Client: A tryptophan sits in a loop of my target, right beside a phenylalanine, and I want to know how a binder should meet it. The target is a DUF6593 domain-containing protein from Amanita.

The target sequence is: MEAVFDNGTNLLNAHICARHDNSIIYSVTTTFGFWGQKMVTFLKDANPPLGESATVGAINWRERYFEVYAQRRPISEIKRKEPISIQKARYWKWSTDAREYQARFEKNEWQVQLVEEDSKEPVGSFSVSFRPHLIRKAKPPSLKLSRKALERDEVFLILLLIYLEAKRQEGSNFGPLAGTGAW

The starting minibinder is: LVVYKLTPEEFAEGVARELEKTRGLSLEELKDYVAKRLDYVRTMEPNYANPENQELYAEFGDAIIEEWKRRNG

The two are predicted to dock like this:
């Protein structure tokens, strides 16, 4: 899957659109409240299966959990930190029985790879909005998920990549989400 | 769209909190900070589209500047 966000300024209130035809795959919606504190981000299927809820995932920023298909898990149970590491590696898995992913940020791109595989090839990536040239239009945020990622963990990885980029921007003085949290 | 409601106490506490976060900034730096925060809210917060909320945010930004002037001036 290759997709783009239709809002480079606010990835937390945007559509995720297929690159090839610009059709909407998901909507991402968030309210920040008056004080600019992120509340809940919802991931909604633009074309839900008949009789199913459009909401397929959520990030609860205040209570610090993910929700995937109506199952909630605290971020503290999803994330595994190596306490002492030169790489400062962070590992993510949805549940004890799920595959584990390592996430890294390099060259304006979040990359996730399967820990159990010796391959360096990422199974998912999120390229942030950036201006490759001073006089050229900034490129929109883009999302890529391999067949392996789509088979098991599509919603989880989309939420994870959104979460990681939102946290990265929150910690900076220049990104679209700089200064989010408290007013 | 939701219309925000703040008590006078919540509003005043918010102003004080922002002045503490920006301790040591000059008036010009504080104005720049407030302008950037308002631009962020305009861009990011869907409820900003409500005119009542636009007025509240503007009032809050103005209150930060005026309270800085009162304390430093």
């Amino acid at each position: 899957m290759e997709a783009v966000f239709d809002n480079g300024t606010n990835l937390l209130n945007a559509h995720i659109c297929a690159r090839h035809d610009n059709s909407i795959i998901y909507s991402v919606t968030t309210t920040f409240g008056f004080w600019g504190q992120k509340m809940v981000t919802f991931l909604k299927d633009a074309n839900p299966p008949l009789g199913e809820s459009a909401t397929v995932g959520a990030i609860n920023w205040r209570e610090r959990y993910f929700e995937v298909y109506a199952q909630r898990r605290p971020i503290s149970e999803i994330k595994r930190k190596e306490p002492i590491s030169i790489q400062k590696a962070r590992y993510w898995k949805w549940s004890t029985d799920a595959r584990e992913y390592q996430a890294r940020f390099e060259k304006n791109e979040w990359q996730v790879q399967l820990v159990e595989e010796d391959s360096k090839e990422p199974v998912g990536s999120f390229s942030v909005s950036f201006r490759p040239h001073l006089i050229r239009k900034a490129k929109p945020p883009s999302l890529k998920l391999s067949r392996k990622a789509l088979e098991r963990d599509e919603v989880f990885l989309i939420l994870l990549l959104i979460y990681l980029e939102a946290k990265r921007q929150e910690g900076s003085n220049f990104g679209p989400l700089a200064g989010t949290g408290a007013w | 769209l939701v219309v925000y409601k703040l008590t006078p106490e919540e509003f005043a506490e918010g102003v004080a909190r922002e002045l503490e976060k920006t301790r040591g900034l000059s008036l010009e730096e504080l104005k720049d900070y407030v302008a950037k925060r308002l631009d962020y809210v305009r861009t990011m917060e869907p409820n900003y589209a409500n005119p009542e909320n636009q007025e509240l945010y503007a009032e809050f930004g103005d209150a930060i500047i005026e309270e800085w002037k009162r304390r430093n001036g």

Consultant: That is the target's Trp35, next to Phe34. The binder initially touches both with Leu6 and Phe60, while its Glu18, Arg37, Leu38 and Phe60 lie against target Trp183. Every structure and outcome here is computed, and none is measured. Each variant is made from the current lead and compared with it, beginning with the starting design.

Client: What does L6F/Y33F/N47D do?

Consultant: It is predicted to bind more weakly, with no reliable placement on the target. In the lead, the binder's loop residue Leu6 rests on target Phe34 and Trp35, whereas its Tyr33 only grazes Trp183 and its Asn47 has no lasting contact. A bulkier ring at 6 might fit poorly, but the changes cannot be separated.

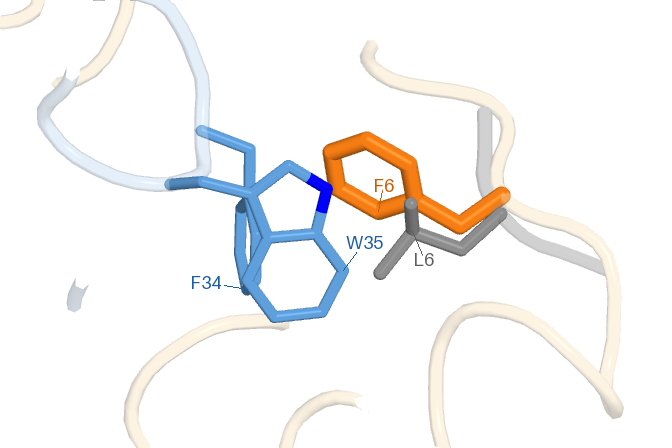
L6F overlaid on the lead's pose near Phe34 and Trp35, with the old side chain gray, the new one orange and target residues blue. Here and below, any dashes link polar atoms that lie close in one sampled model; the discussion ignores those that don't recur across predictions.

Client: And L6N/R37Y?

Consultant: Predicted affinity is lower, and the docking is uncertain. Asparagine puts a polar amide where leucine meets two target rings, and tyrosine replaces the flexible helix 2 arginine lying on target Trp183. Either could be responsible.

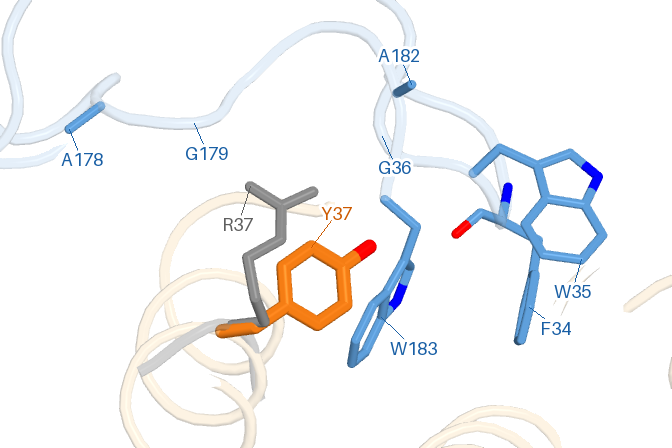
R37Y overlaid on the lead's pose, with target Trp35, Ala182 and Trp183.

Client: How about L6F/E18A?

Consultant: The pair is predicted to be damaging, again leaving no dependable pose. Alanine removes most of the helix 1 side chain that touches target Trp183. L6F recurs, which raises suspicion without isolating it.

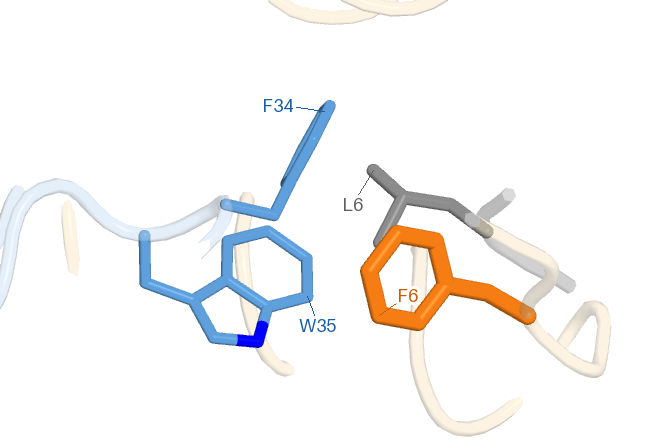
L6F beside target Phe34 and Trp35.

Client: What happens with R37V/L38V/L56W?

Consultant: This variant is predicted to bind more weakly and has no trustworthy complex. Two helix 2 residues touching target Trp183 shrink to valine, which is less comfortable in helices, while Leu56 in helix 3 grows much larger against target Phe34. Lost packing and crowding are both plausible.

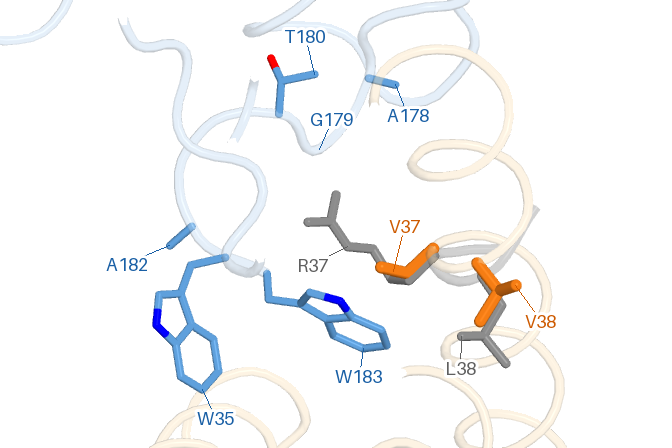
R37V and L38V overlaid on the lead's pose, near target Trp35 and Trp183.

Client: What about R17E alone?

Consultant: Predicted affinity is about the same, so the lead stays. Arg17, in helix 1, only brushes target Trp35, and glutamate keeps no regular contact. The binder shifts: its Glu18 and Arg37 gain Trp35, while Leu6 loses it and Tyr57 loses a hydrogen bond to the target's Phe34 backbone. These gains and losses may cancel.

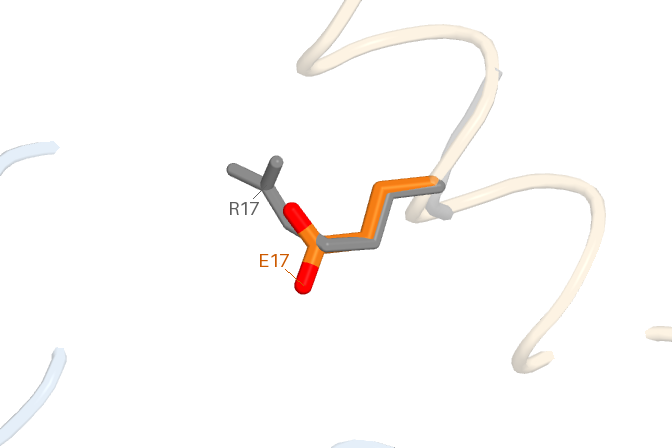
R17E with the old binder overlaid on the new pose, and no target residue near enough to draw.

Client: And E10R/F60M?

Consultant: Together they are predicted to be damaging, and no convincing pose emerges. Glu10 in helix 1 hardly reaches the target, but Phe60 in helix 3 touches its Phe34, Trp35 and Trp183. Losing that ring seems the likelier cause, though the charge reversal could contribute.

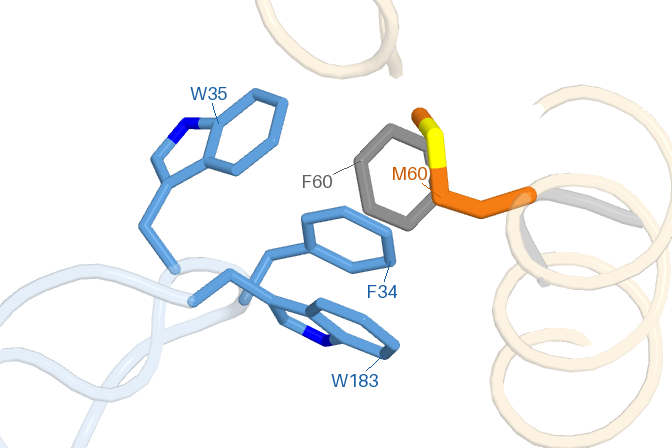
F60M overlaid on the lead's pose, with target Phe34, Trp35 and Trp183.

Client: How does N47A/I64V fare?

Consultant: It is predicted to bind more weakly, with its placement unresolved. The binder's Asn47 makes no persistent contact from its loop, and Ile64 in helix 3 just skims target Trp183, so the contacts do not explain this.

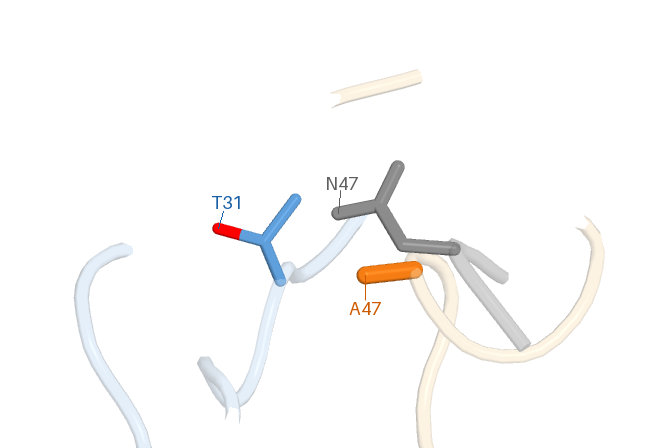
N47A overlaid on the lead's pose, near target Thr31.

Client: What does Y57H do?

Consultant: It is predicted to bind much more tightly and becomes the current lead. In helix 3, Tyr57 lies on target Phe34 and hydrogen bonds to the backbone of Gly33 and Phe34. Histidine keeps Phe34, adds packing on Trp35 and bonds to the Trp35 backbone instead. The binder repositions: its Tyr4 now bonds to the Gly33 backbone, and its Glu18 packs and hydrogen bonds with Trp35, although Leu6 loses that residue. The smaller polar ring probably lets the binder seat better around this loop.

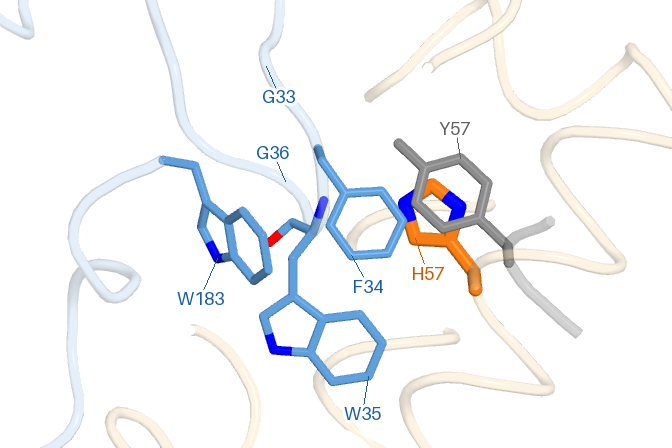
Y57H with target Gly33, Phe34, Trp35 and Gly36.

Client: From there, what about R37K/V41I?

Consultant: Predicted affinity is higher, and both helix 2 changes are carried forward. Lysine preserves arginine's contacts with target Trp35 and Phe174, but gives up a hydrogen bond to the Leu177 backbone. Isoleucine, one carbon larger than valine, keeps Trp35 and also reaches target Gly36. Binder Tyr40 gains a hydrogen bond to target Glu170, while some other contacts disappear. A snugger fit is plausible, but neither change earns the credit alone.

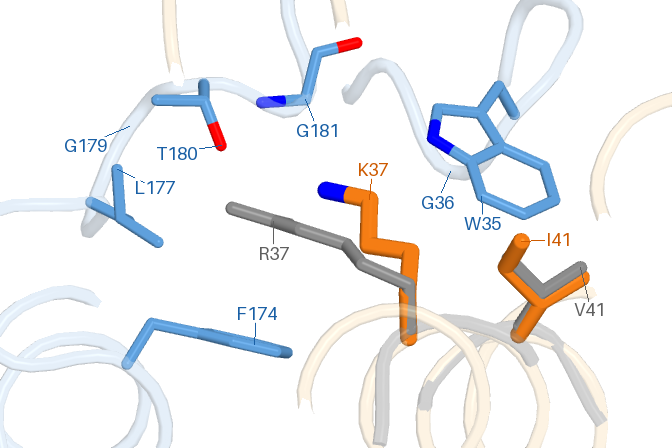
R37K and V41I with target Trp35, Gly36, Phe174 and Leu177.

Client: And E18Y/L38M?

Consultant: These are predicted to be tolerated, with no real gain, so the lead stands. Tyrosine keeps the packing on target Trp35 and adds Ala182, but loses glutamate's hydrogen bond. Methionine touches Trp35 as leucine does. The binder's Tyr33 and Lys37 form new bonds to Trp35 while its Tyr40 loses the bond to Glu170, apparently an even trade.

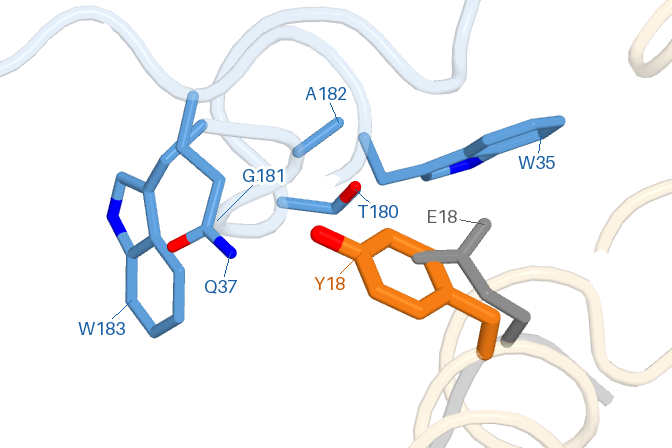
E18Y near target Trp35, Ala182 and Trp183.

Client: What about H57A?

Consultant: That is predicted to be damaging. Alanine still touches target Trp35, but loses Phe34 and the backbone hydrogen bond. Binder Tyr4 and Tyr40 also lose their bonds to target Gly33 and Glu170. So being smaller than tyrosine is not enough, and histidine's reach and polarity both seem useful.

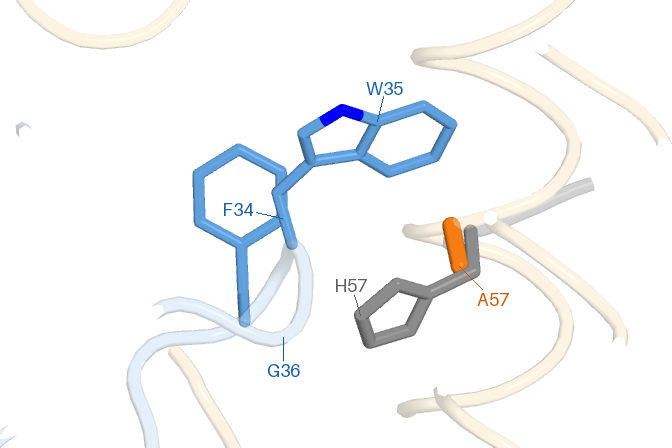
H57A with target Phe34, Trp35 and Gly36.

Client: How about K37L?

Consultant: Predicted affinity is far lower, and the complex can no longer be placed reliably. The binder's Lys37 lies against target Trp35 and Phe174, as arginine did before it. Both offer a long, flexible chain with a positive tip, which can pack favorably on aromatic rings. Shorter, branched, uncharged leucine presumably cannot substitute.

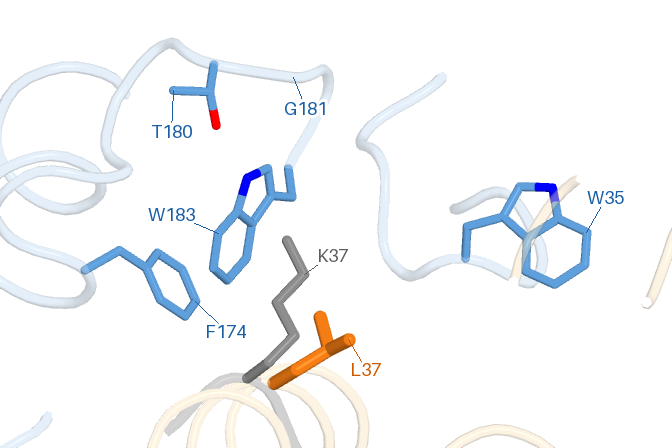
K37L near target Trp35, Phe174 and Trp183.

Client: And E10D?

Consultant: Predicted affinity is essentially unchanged, and the lead is kept. Binder Glu10 has no consistent contact, and aspartate merely grazes target Trp183. Shortening a peripheral side chain while keeping its charge seems to matter little.

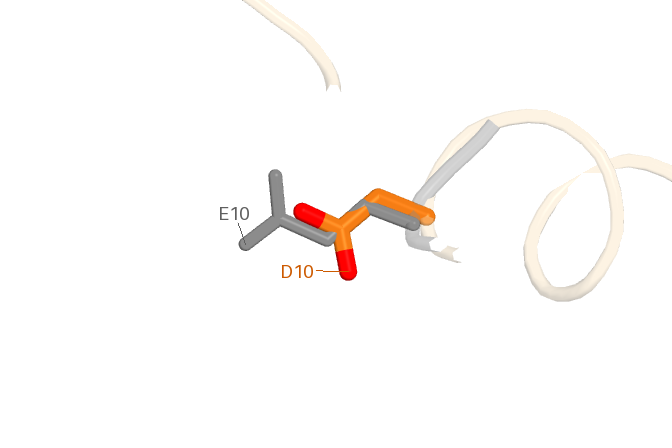
E10D, with no target residue near enough to draw.

Client: What happens with Y4W/M44E/H57R?

Consultant: It is predicted to bind far more weakly, without a credible pose. The binder's loop residue Tyr4 bonds to the backbone of target Phe32 and Gly33, and tryptophan lacks its hydroxyl. Met44, in helix 2, packs against target Asn10, Leu12 and Phe32, a largely greasy spot for glutamate. Arginine replaces the compact ring at 57. Any of these could do harm.

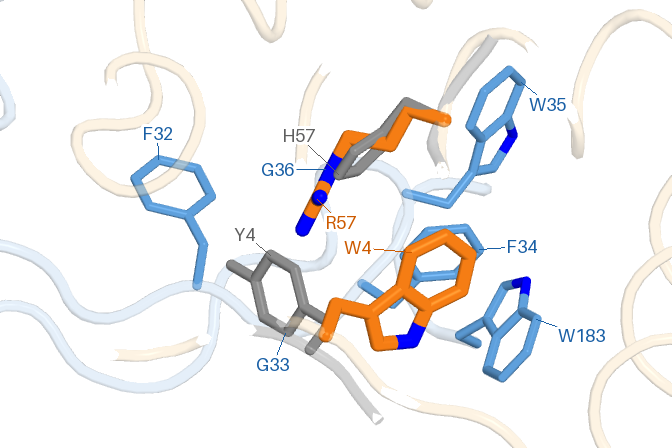
Y4W and H57R overlaid on the lead's pose, with target Phe32, Gly33, Phe34 and Trp35.

Client: What about K5R/E18Q/E45D?

Consultant: This set is predicted to be advantageous and becomes the current lead. Neither residue at loop position 5 holds a target contact. Gln18 packs and hydrogen bonds with target Trp35 just as glutamate does, and Asp45, in a loop, stays on target Phe32. The contacts do not account for the gain. Removing the charge beside Trp35 might help, but that change is not isolated.

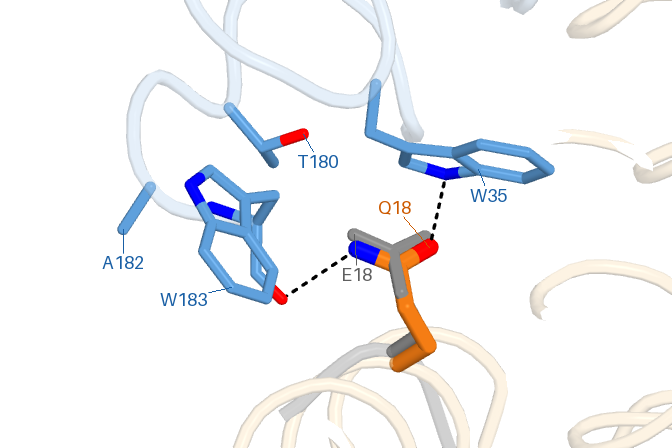
E18Q with target Trp35, Ala182 and Trp183.

Client: How does L6I/Y40K fare?

Consultant: It is predicted to bind much more weakly. Binder Tyr40 packs on target Glu170 and Phe174 and hydrogen bonds to Glu170. Lysine could in principle pair with that acid, but bonds to the target's Ala178 backbone instead. Ile6 keeps Phe34 and trades Trp183 for Trp35. The pose moves, and binder Tyr4, Thr22 and Tyr33 all lose contacts. Tyr40 may anchor this edge, though L6I could share the blame.

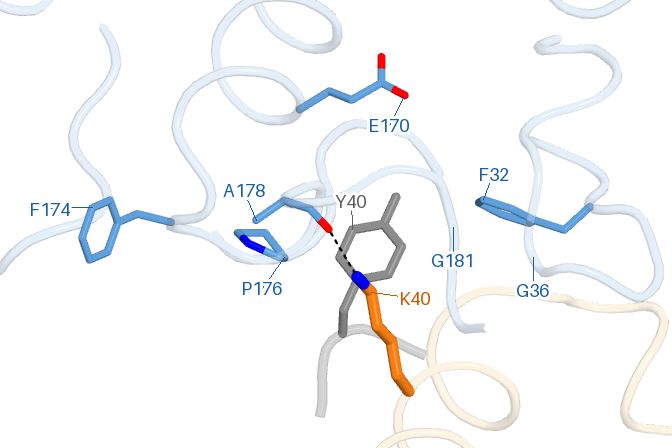
Y40K with target Glu170, Phe174 and Ala178.

Client: And L6I/E10M/H57E?

Consultant: Predicted affinity drops steeply. Glu57 reproduces histidine's contacts with target Phe34 and Trp35, including the backbone bond, and Met10 loses only a faint touch on Trp183. Ile6 again loses Trp183, and nearby binder Tyr4 loses its hold on target Phe32 and its bond to Gly33. Isoleucine may unsettle that binder loop, or a charge at 57 may sit badly among the rings.

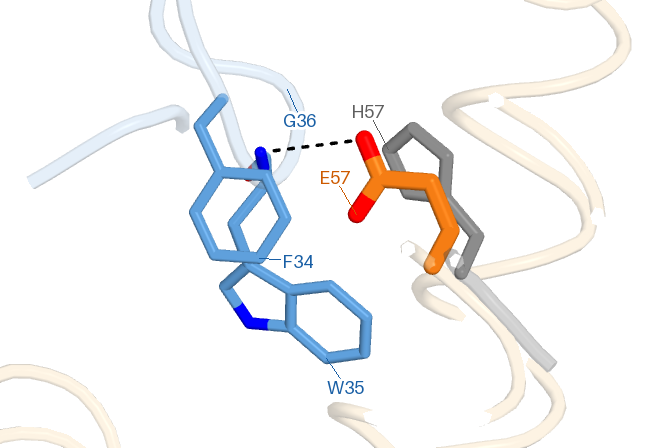
H57E with target Phe34, Trp35 and Gly36.

Client: What does Q18R/D45S/F60K do?

Consultant: It is predicted to be severely damaging, and the docking becomes unreliable. Arginine cannot accept a hydrogen bond from the target's Trp35 ring as glutamine can, serine shortens the residue on Phe32, and lysine puts a charge where Phe60 meets Phe34, Trp35 and Trp183. I suspect F60K most, but that is an inference.

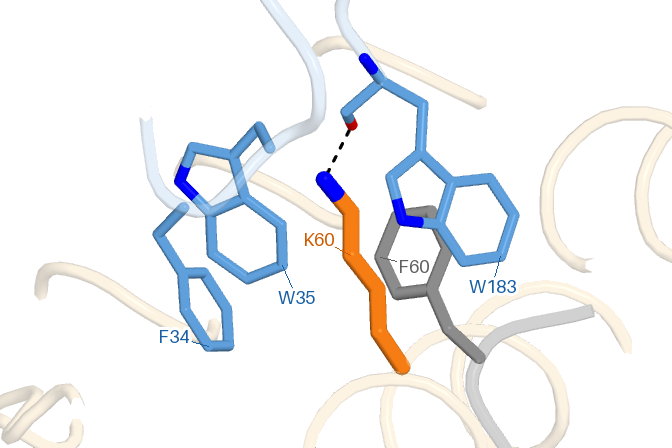
F60K with target Phe34, Trp35 and Trp183.

Client: Which design is best overall?

Consultant: The one carrying K5R/E18Q/R37K/V41I/E45D/Y57H. It is predicted to bind much more tightly than the start, with a confidently modelled interface.

Its sequence is: LVVYRLTPEEFAEGVARQLEKTRGLSLEELKDYVAKKLDYIRTMDPNYANPENQELHAEFGDAIIEEWKRRNG

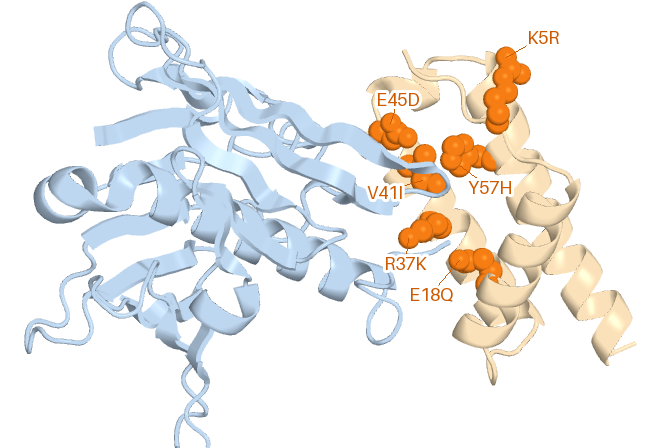
The final complex, with the target pale blue, the binder pale orange and side chains that differ from the start as orange spheres.

Client: So what does this target want from a binder?

Consultant: The predictions favor enclosing target Trp35 and Phe34 with nonpolar side chains and well-placed hydrogen bonds. The firmest evidence is for histidine at binder position 57, which touches both rings and bonds to the backbone, and for a long, positive side chain at 37, against Trp35 and Phe174. Around Trp35, the best design also uses glutamine at 18, leucine or a similar residue at 38, isoleucine at 41 and phenylalanine at 60.

At the flanks, the predictions favor keeping binder Tyr4 on the target's Phe32 and Gly33 backbone, Leu6 and Leu56 on Phe34, Met44 on Asn10, Leu12 and Phe32, and Tyr40 on Glu170 and Phe174. That support is less direct, since those positions change only in combinations.

Avoid leucine at 37, and alanine or the original tyrosine at 57. Be wary of replacing Leu6 or Phe60, or of putting charges at 40, 44, 57 or 60, since every variant that does so has lower predicted affinity.